The starting design is a nanobody modelled against a SAM-dependent methyltransferase from Bacillota, where it sits across a mostly helical surface. Every structure and binding outcome described here is computed, not measured.

Target sequence: MNYDLSLRLQTCLNALAPLQTVADVGTDHAYLPCVGILNGQLKKAIAADIGVGPLEAAKTTIARYNLNEKIETRLGPGLTVLNPSEVEGVVIAGMGGKLIVSILEDNISLSQSFQRLVLQPNIDANLLRAWLAAHQFEIIDEKIVLDEGKFYEIIVAKPVEELVPYSELDIEFGPILRLNKEHDVFHAKWSKEFAKNESIIHQLPVNHPRLESLKQRQALLKEVL

Starting nanobody: QVQLQESGGGLVQAGGSLRLSCTTSGFTYRFLSQSWFRQAPGEEREFVGAINLIFGITDYADSVEGRFTISRDNAKNTFYLQMNSLKTEDTAVYYCARGKSISLSEIRGQGDHVWGQGTQVTVSS

Predicted structure:
Amino acid sequence: MNYDLSLRLQTCLNALAPLQTVADVGTDHAYLPCVGILNGQLKKAIAADIGVGPLEAAKTTIARYNLNEKIETRLGPGLTVLNPSEVEGVVIAGMGGKLIVSILEDNISLSQSFQRLVLQPNIDANLLRAWLAAHQFEIIDEKIVLDEGKFYEIIVAKPVEELVPYSELDIEFGPILRLNKEHDVFHAKWSKEFAKNESIIHQLPVNHPRLESLKQRQALLKEVL
Amino acid sequence: QVQLQESGGGLVQAGGSLRLSCTTSGFTYRFLSQSWFRQAPGEEREFVGAINLIFGITDYADSVEGRFTISRDNAKNTFYLQMNSLKTEDTAVYYCARGKSISLSEIRGQGDHVWGQGTQVTVSS
Repeated sequence: MNYDLSLRLQTCLNALAPLQTVADVGTDHAYLPCVGILNGQLKKAIAADIGVGPLEAAKTTIARYNLNEKIETRLGPGLTVLNPSEVEGVVIAGMGGKLIVSILEDNISLSQSFQRLVLQPNIDANLLRAWLAAHQFEIIDEKIVLDEGKFYEIIVAKPVEELVPYSELDIEFGPILRLNKEHDVFHAKWSKEFAKNESIIHQLPVNHPRLESLKQRQALLKEVL
Repeated sequence: QVQLQESGGGLVQAGGSLRLSCTTSGFTYRFLSQSWFRQAPGEEREFVGAINLIFGITDYADSVEGRFTISRDNAKNTFYLQMNSLKTEDTAVYYCARGKSISLSEIRGQGDHVWGQGTQVTVSS
């Protein structure tokens, strides 16, 4: 039982199975690696952050659980604190999709050296999928959760030698998420956008410059709802 | 396959303006940049400008900065090159390109580009 991990972070941790070593980049108090070690899933971890304050919070949590011998903290931006293949998996969670892209783009060969990326963009998941598709990653799993009133997408990727073809629908909505016709959280998220856009369309003048793009978006949403 | 269709080239007097269009067909989301290059007779192809589609950042060659502007219309899947204050030195075949990298050095390097057929721009004195 996990007393300290949000549904969002527990979903990220679950996506790492059966990997045993992880780097938690932009760590949230090291909760994810701490829980992973305490439940026997992980053997060792790295908790990293660019900020001294967040890293001190992580050290406090690690010490509270007596995990200093299994979890190392590192101060630095993005993946710069890691060596190639140093861990099996990397978690980057709780950031906007553009920031996650920046972290991965900074050193593409390093990003491709890990067996698995578990990525949780707070926004712009489609931009992250586009970047992965362009840089020899395969999206091997996806989750969406509703956590304290907010929708969170989790994208799980691995490096591949050949580009994987993805459609526009795959990039916008998730190649795995969109294929589950009965996924209530997925449908709740996109039905909300659909309804919002319908309201905007009904409020706009007939010649408004936004109408064509909104109608195109509505057609795309109908493909997955 | 991604295909690029350019339009808007032609003859214009020095000091005039022209707008080029580049429409992309096919799967476009792996192409994270759009750029313009040009080639005058007997010259090497040279970078004109680019847009990074993740951050929306534009960059231009020194020779055109302040005069040329890249813009986009997502509804039409089209990019534009607005060329103002044209000079006879701007006479060239202009090429639309799309690339997978958001790095400026790789965009300028042309190694990963899909190219259009080119459109002639002629600036008369």

In CDR1, Y29 rests against target I171, R30 against target A134 and L163, and L32 against target A130, W131 and A134. CDR2 places I54 on target L127 and F55 on target K98, while I102 of CDR3 meets target E105. Framework A75 lies against target E212 and S213, with a backbone hydrogen bond to target Q216.

The first candidate combines F27→W in CDR1 with I54→L, and the predicted consequence for binding is a loss. F27 only grazes target E168, whereas I54 has a nonpolar partner in target L127. The variant cannot be placed reliably, so its contacts offer no explanation.

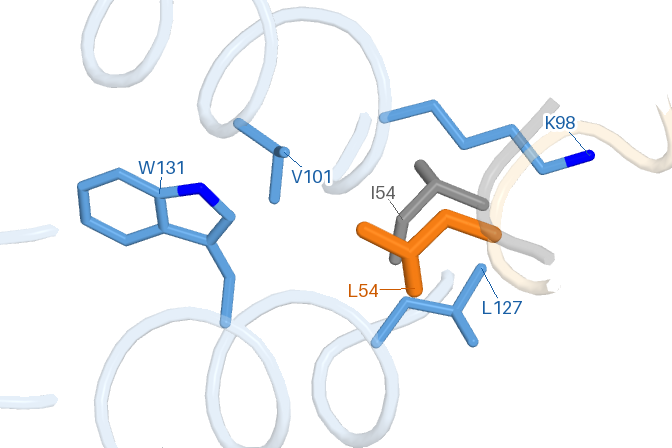
I54→L near target K98, V101, L127 and W131, with the old side chain gray, the new one orange and target residues blue. Only one of the repeated predictions is pictured each time, with dashes for its possible hydrogen bonds; some don't hold up in repeat predictions, and the text doesn't count them.

With R30→H and I54→E, the next candidate is predicted to bind more weakly than the starting design. Its pose is uncertain. Histidine may lack arginine's reach toward target A134 and L163, or glutamate's charge may suit target L127 poorly.

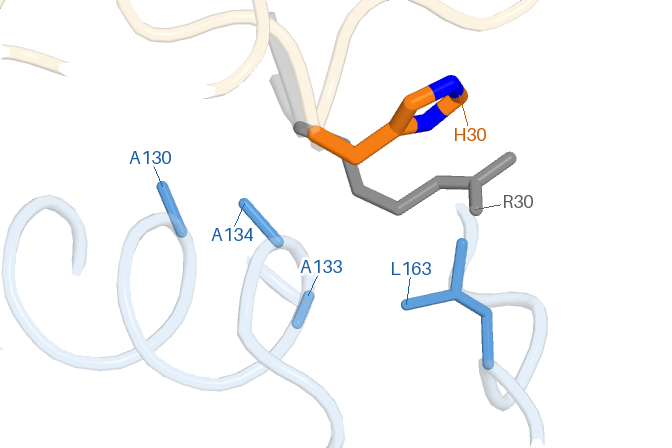
R30→H, overlaid on the earlier pose, beside target A130, A133, A134 and L163.

Taken together, Y29→L and the CDR3 swap K100→Y appear to disfavor modelled binding. They replace the ring against target I171 and a lysine that skims target A134, H135 and L163. No dependable pose emerges, and either swap could be responsible.

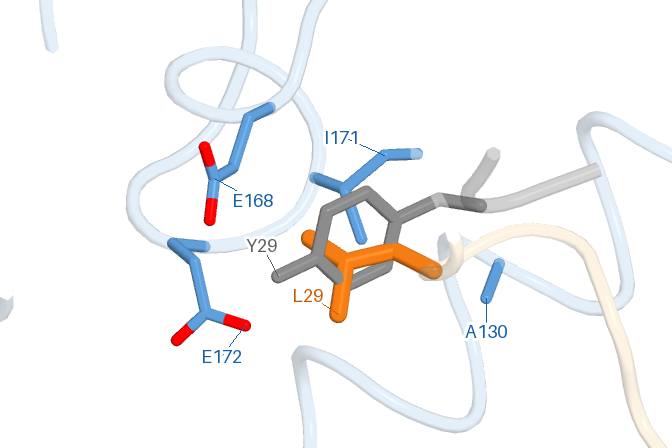
Y29→L near target A130, E168, I171 and E172.

For Y29→T with K100→R, the computed consequence is a gain. T29 keeps the contact with target I171, adds target S167 and E168, and hydrogen-bonds to the backbone of target Y166. R100 settles against target A134 and L163 and hydrogen-bonds to that alanine's backbone, while binder R30 loosens from it. Both new side chains can donate hydrogen bonds, which plausibly suits the exposed backbone here, though their contributions cannot be separated. Both carry forward.

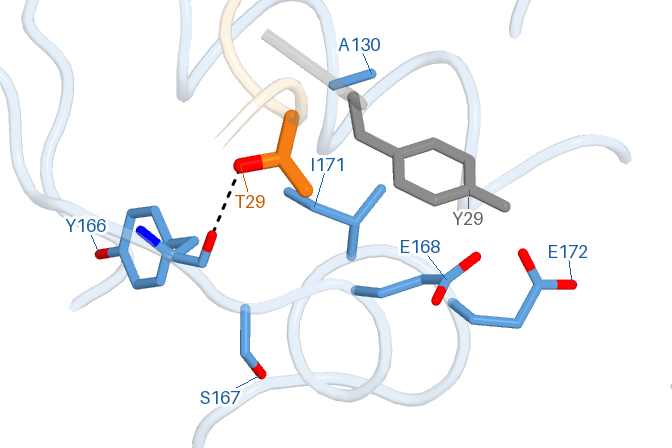
Y29→T among target Y166, S167, E168 and I171.

Against the best design so far, the candidate with R30→S and L32→I is predicted to bind more tightly. S30 brushes target A133 and A134, replacing arginine's faint contact with target A134 and L163. I32 retains leucine's partners, target A130, W131 and A134, and binder F55 gains target V101. A smaller residue and altered branching may together seat CDR1 better. Both swaps are kept.

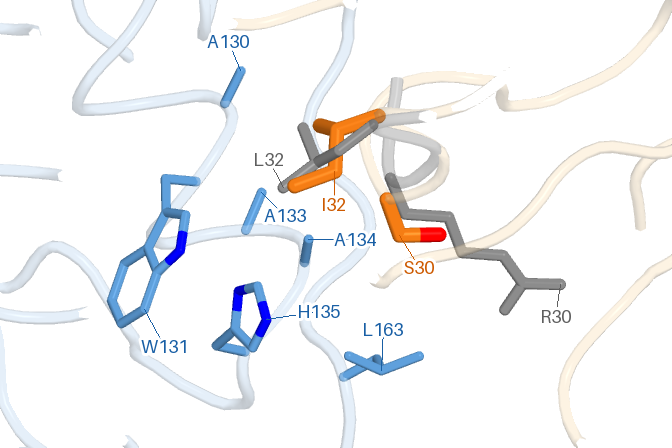
L32→I and R30→S beside target A130, W131, A133 and A134.

On its own, G56→D in CDR2 appears neutral for predicted binding. Neither residue makes lasting contact with the target, which probably explains why the added charge matters little. Glycine stays.

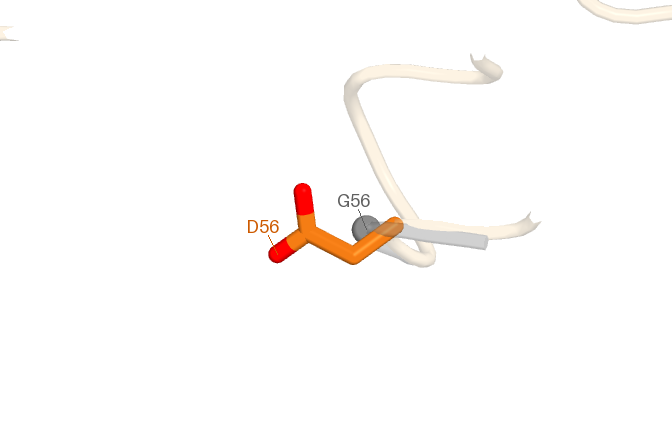
G56→D, with no target residue close enough to draw.

Pairing F27→E with F55→W brings a large predicted loss. Position 27 grazes target Y166 before and after. Tryptophan at 55 retains target K98 but trades the nonpolar target V101 for the polar target S102. That trade may be costly, as may the new charge at 27.

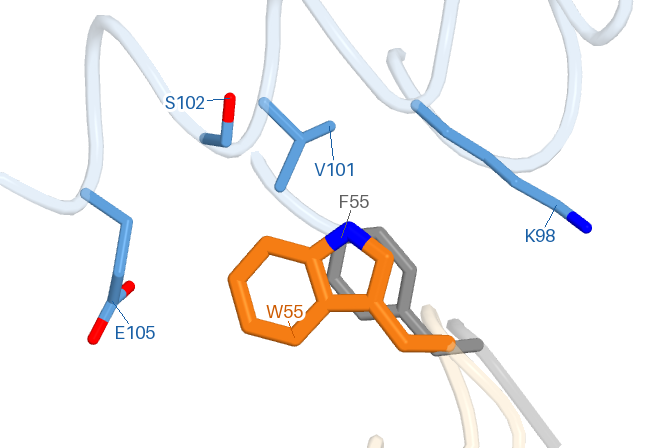
F55→W near target K98, V101, S102 and E105.

The I102→W candidate is expected to bind far more weakly than the best design so far. Isoleucine lies against target E105, and the variant has no trustworthy placement. This lone swap suggests that the site cannot accommodate a bulky indole.

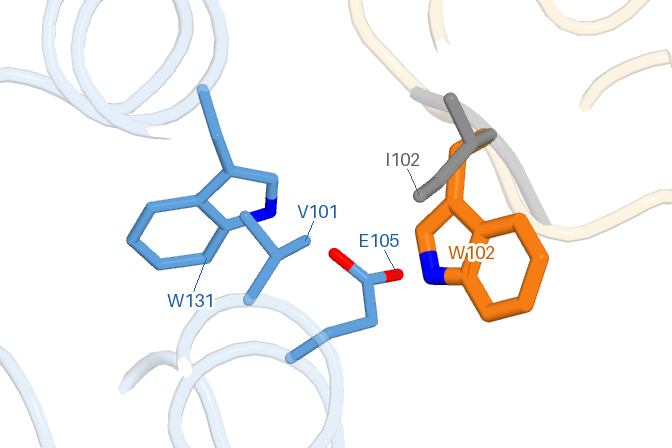
I102→W, overlaid on the earlier pose, near target V101, E105 and W131.

By itself, S30→P appears to disfavor modelled binding strongly. Where serine skims target A133 and A134, proline presses against target A130, A133 and I171. Binder T29 gains target A133 but loses target I171 and its hydrogen bond to target Y166, and binder F55 loses target V101. Proline's rigid backbone probably reshapes the loop, adding local contact at the expense of more useful interactions.

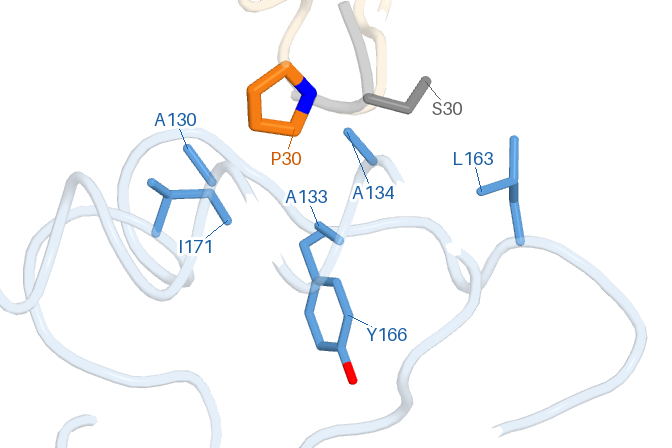
S30→P among target A130, A133, A134, Y166 and I171.

The computed result of T29→F with I32→M is a large loss, with no clear pose. Phenylalanine lacks the hydroxyl that threonine can offer target Y166, and flexible methionine may fit target A130, W131 and A134 less snugly than isoleucine.

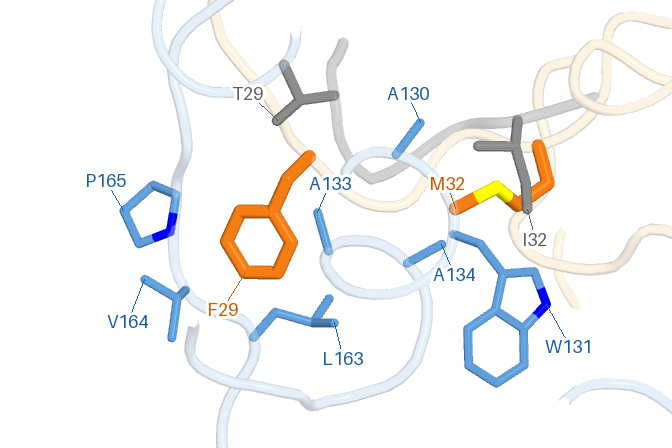
T29→F and I32→M, overlaid on the earlier pose, near target A130, W131, A134 and L163.

A candidate carrying T29→L and R100→W is predicted to bind much more weakly than the best design so far. It removes threonine's hydrogen bond to target Y166 and puts a rigid ring where arginine lies along target A134 and L163. Either could matter, but the new arrangement is unresolved.

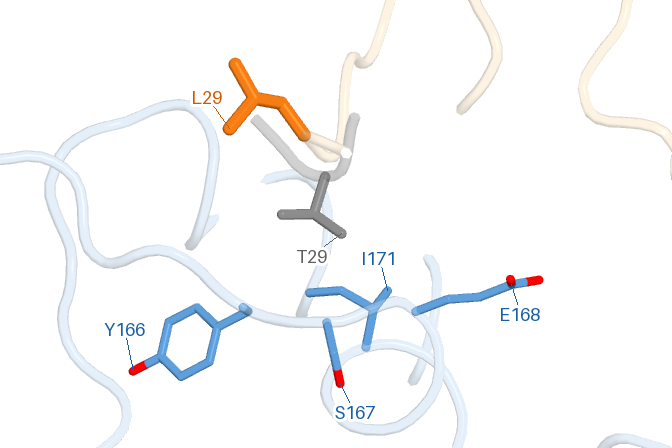
T29→L, overlaid on the earlier pose, beside target Y166, S167, E168 and I171.

Together, I54→L and I102→L appear to weaken modelled binding greatly. Beforehand, I54 touches target V101 and L127 and I102 touches target E105; afterward, no reliable pose is found. Leucine matches isoleucine in size and nonpolar character, so branching probably matters at one or both sites.

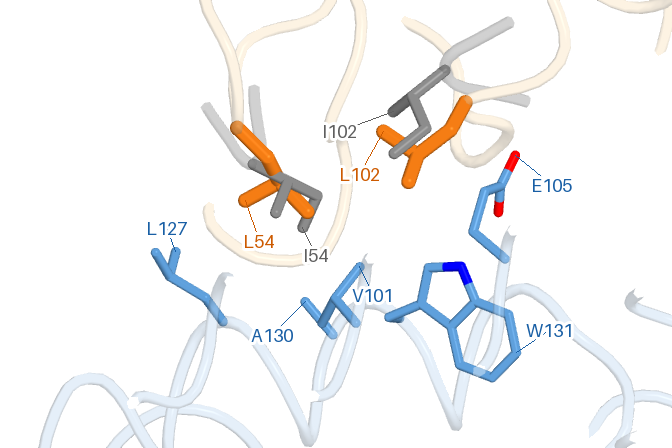
I54→L and I102→L near target V101, E105, L127 and W131.

For S30→Y with S103→H in CDR3, the prediction is a loss. Both serines touch the target only lightly. Y30 reaches target L163, V164 and P165, and H103 leans on target E105 and hydrogen-bonds to its backbone. However, binder I32 loses target W131 and binder F55 loses target V101, suggesting that the added contacts displace more valuable nonpolar ones.

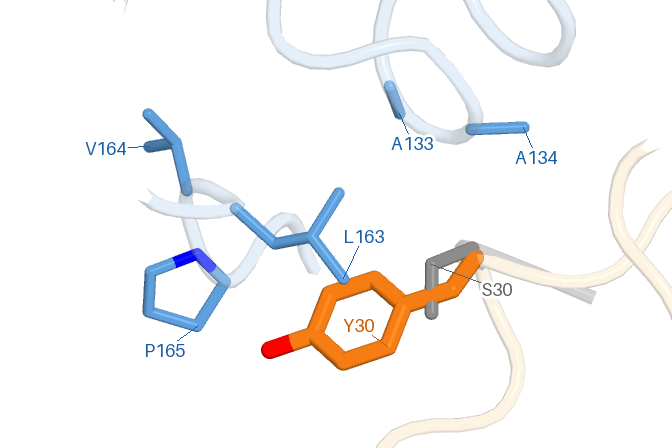
S30→Y beside target A133, A134, L163, V164 and P165.

Compared with the best design so far, T29→Y plus I57→D in CDR2 gives weaker predicted binding. Tyrosine keeps target I171 but hydrogen-bonds to target E168 instead of the backbone of target Y166, while binder F27 gains target Y166 and S167. Position 57 has no persistent contact either way, so the exchanged bond is the likelier cause, though it is not isolated.

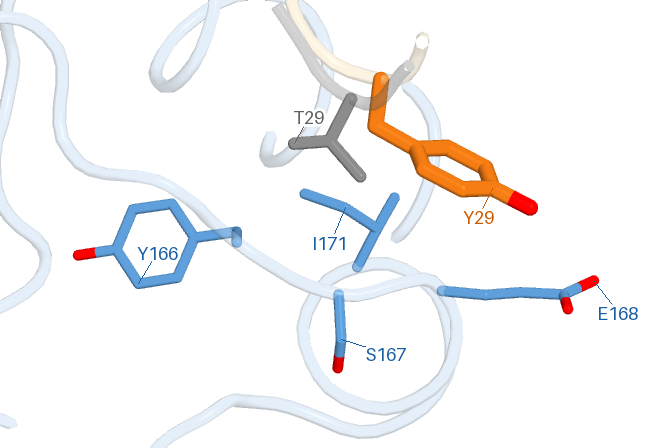
T29→Y near target Y166, S167, E168 and I171.

Taken alone, S30→M appears to favor computed binding. Like serine, methionine only brushes target A133 and A134, so its own contacts do not explain the gain. Binder F27 now rests against target Y166, hinting at an indirect adjustment of CDR1. M30 carries forward.

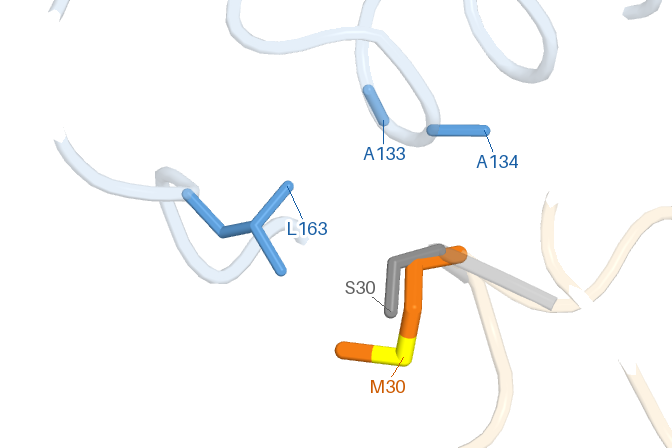
S30→M beside target A133, A134 and L163.

Combining R100→H with S103→A produces a large predicted loss and leaves the pose undetermined. S103 has only a glancing contact with target E105, whereas R100 lies along target A134 and L163 and bonds to that alanine's backbone. Histidine may be too short to do the same.

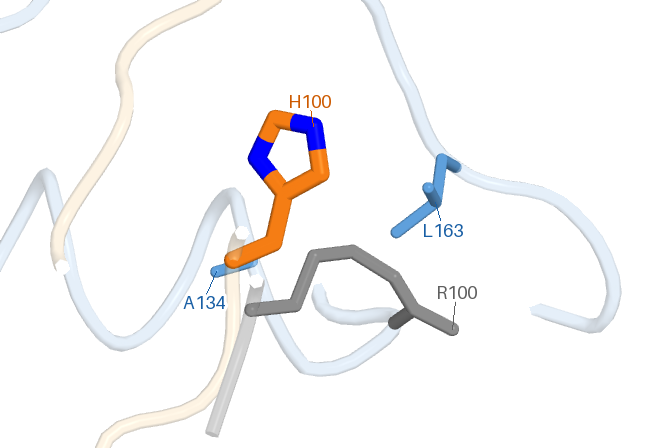
R100→H near target A134 and L163.

With M30→Y and R100→F, the candidate is expected to bind far more weakly than the best design so far. Phenylalanine's side chain cannot hydrogen-bond to target A134, and tyrosine may crowd the spot where methionine skims target A133 and A134. Without a credible pose, both explanations are tentative.

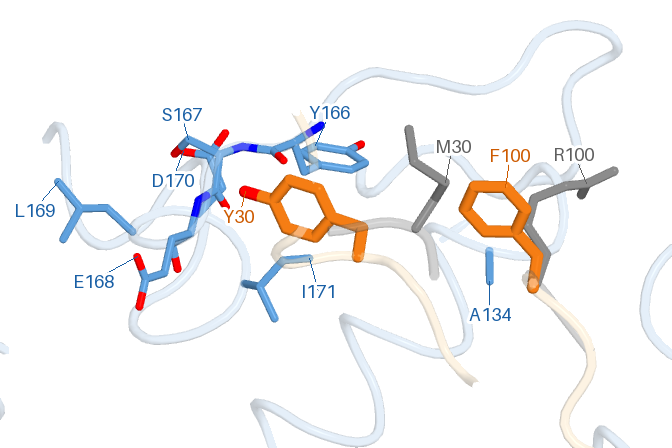
M30→Y and R100→F, overlaid on the earlier pose, near target A134, Y166, E168 and I171.

The best design overall carries Y29→T, R30→M, L32→I and K100→R. It is predicted to bind far better than the start, with moderate confidence in the modelled interface.

Final nanobody: QVQLQESGGGLVQAGGSLRLSCTTSGFTTMFISQSWFRQAPGEEREFVGAINLIFGITDYADSVEGRFTISRDNAKNTFYLQMNSLKTEDTAVYYCARGRSISLSEIRGQGDHVWGQGTQVTVSS

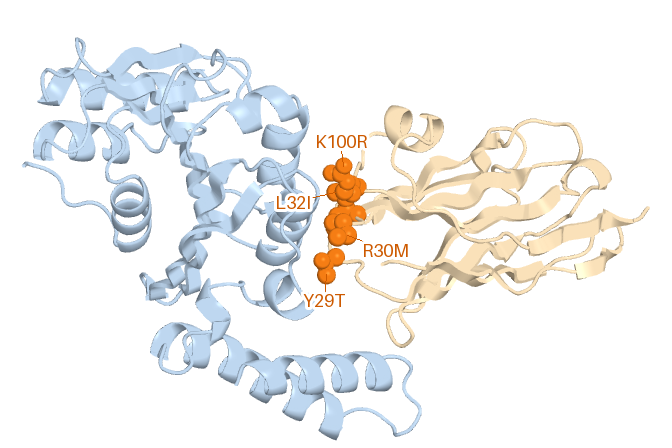
The whole final complex, with the target pale blue, the binder pale orange and side chains that differ from the start as orange spheres.

For this target, the predictions favor hydrogen bonds to exposed backbone around a closely fitted nonpolar patch. A small threonine at binder position 29 bonds to target Y166, and a long arginine at 100 bonds to target A134. Isoleucine suits position 32 against target A130, W131 and A134, position 54 against target V101 and L127, and position 102 against target E105. Phenylalanine serves at 27, along target P165 to S167, and at 55, on target K98 and V101. Flexible methionine does best among the residues tried at 30.

The clearest things to avoid are proline at 30 and tryptophan at 102. Paired swaps also argue, less directly, against rings at 29, 30 and 100, leucine at 29, 54 and 102, and tryptophan at 55. In these predictions, extra contacts do not pay when they cost the backbone bond to target Y166 or the fit against target V101 and W131.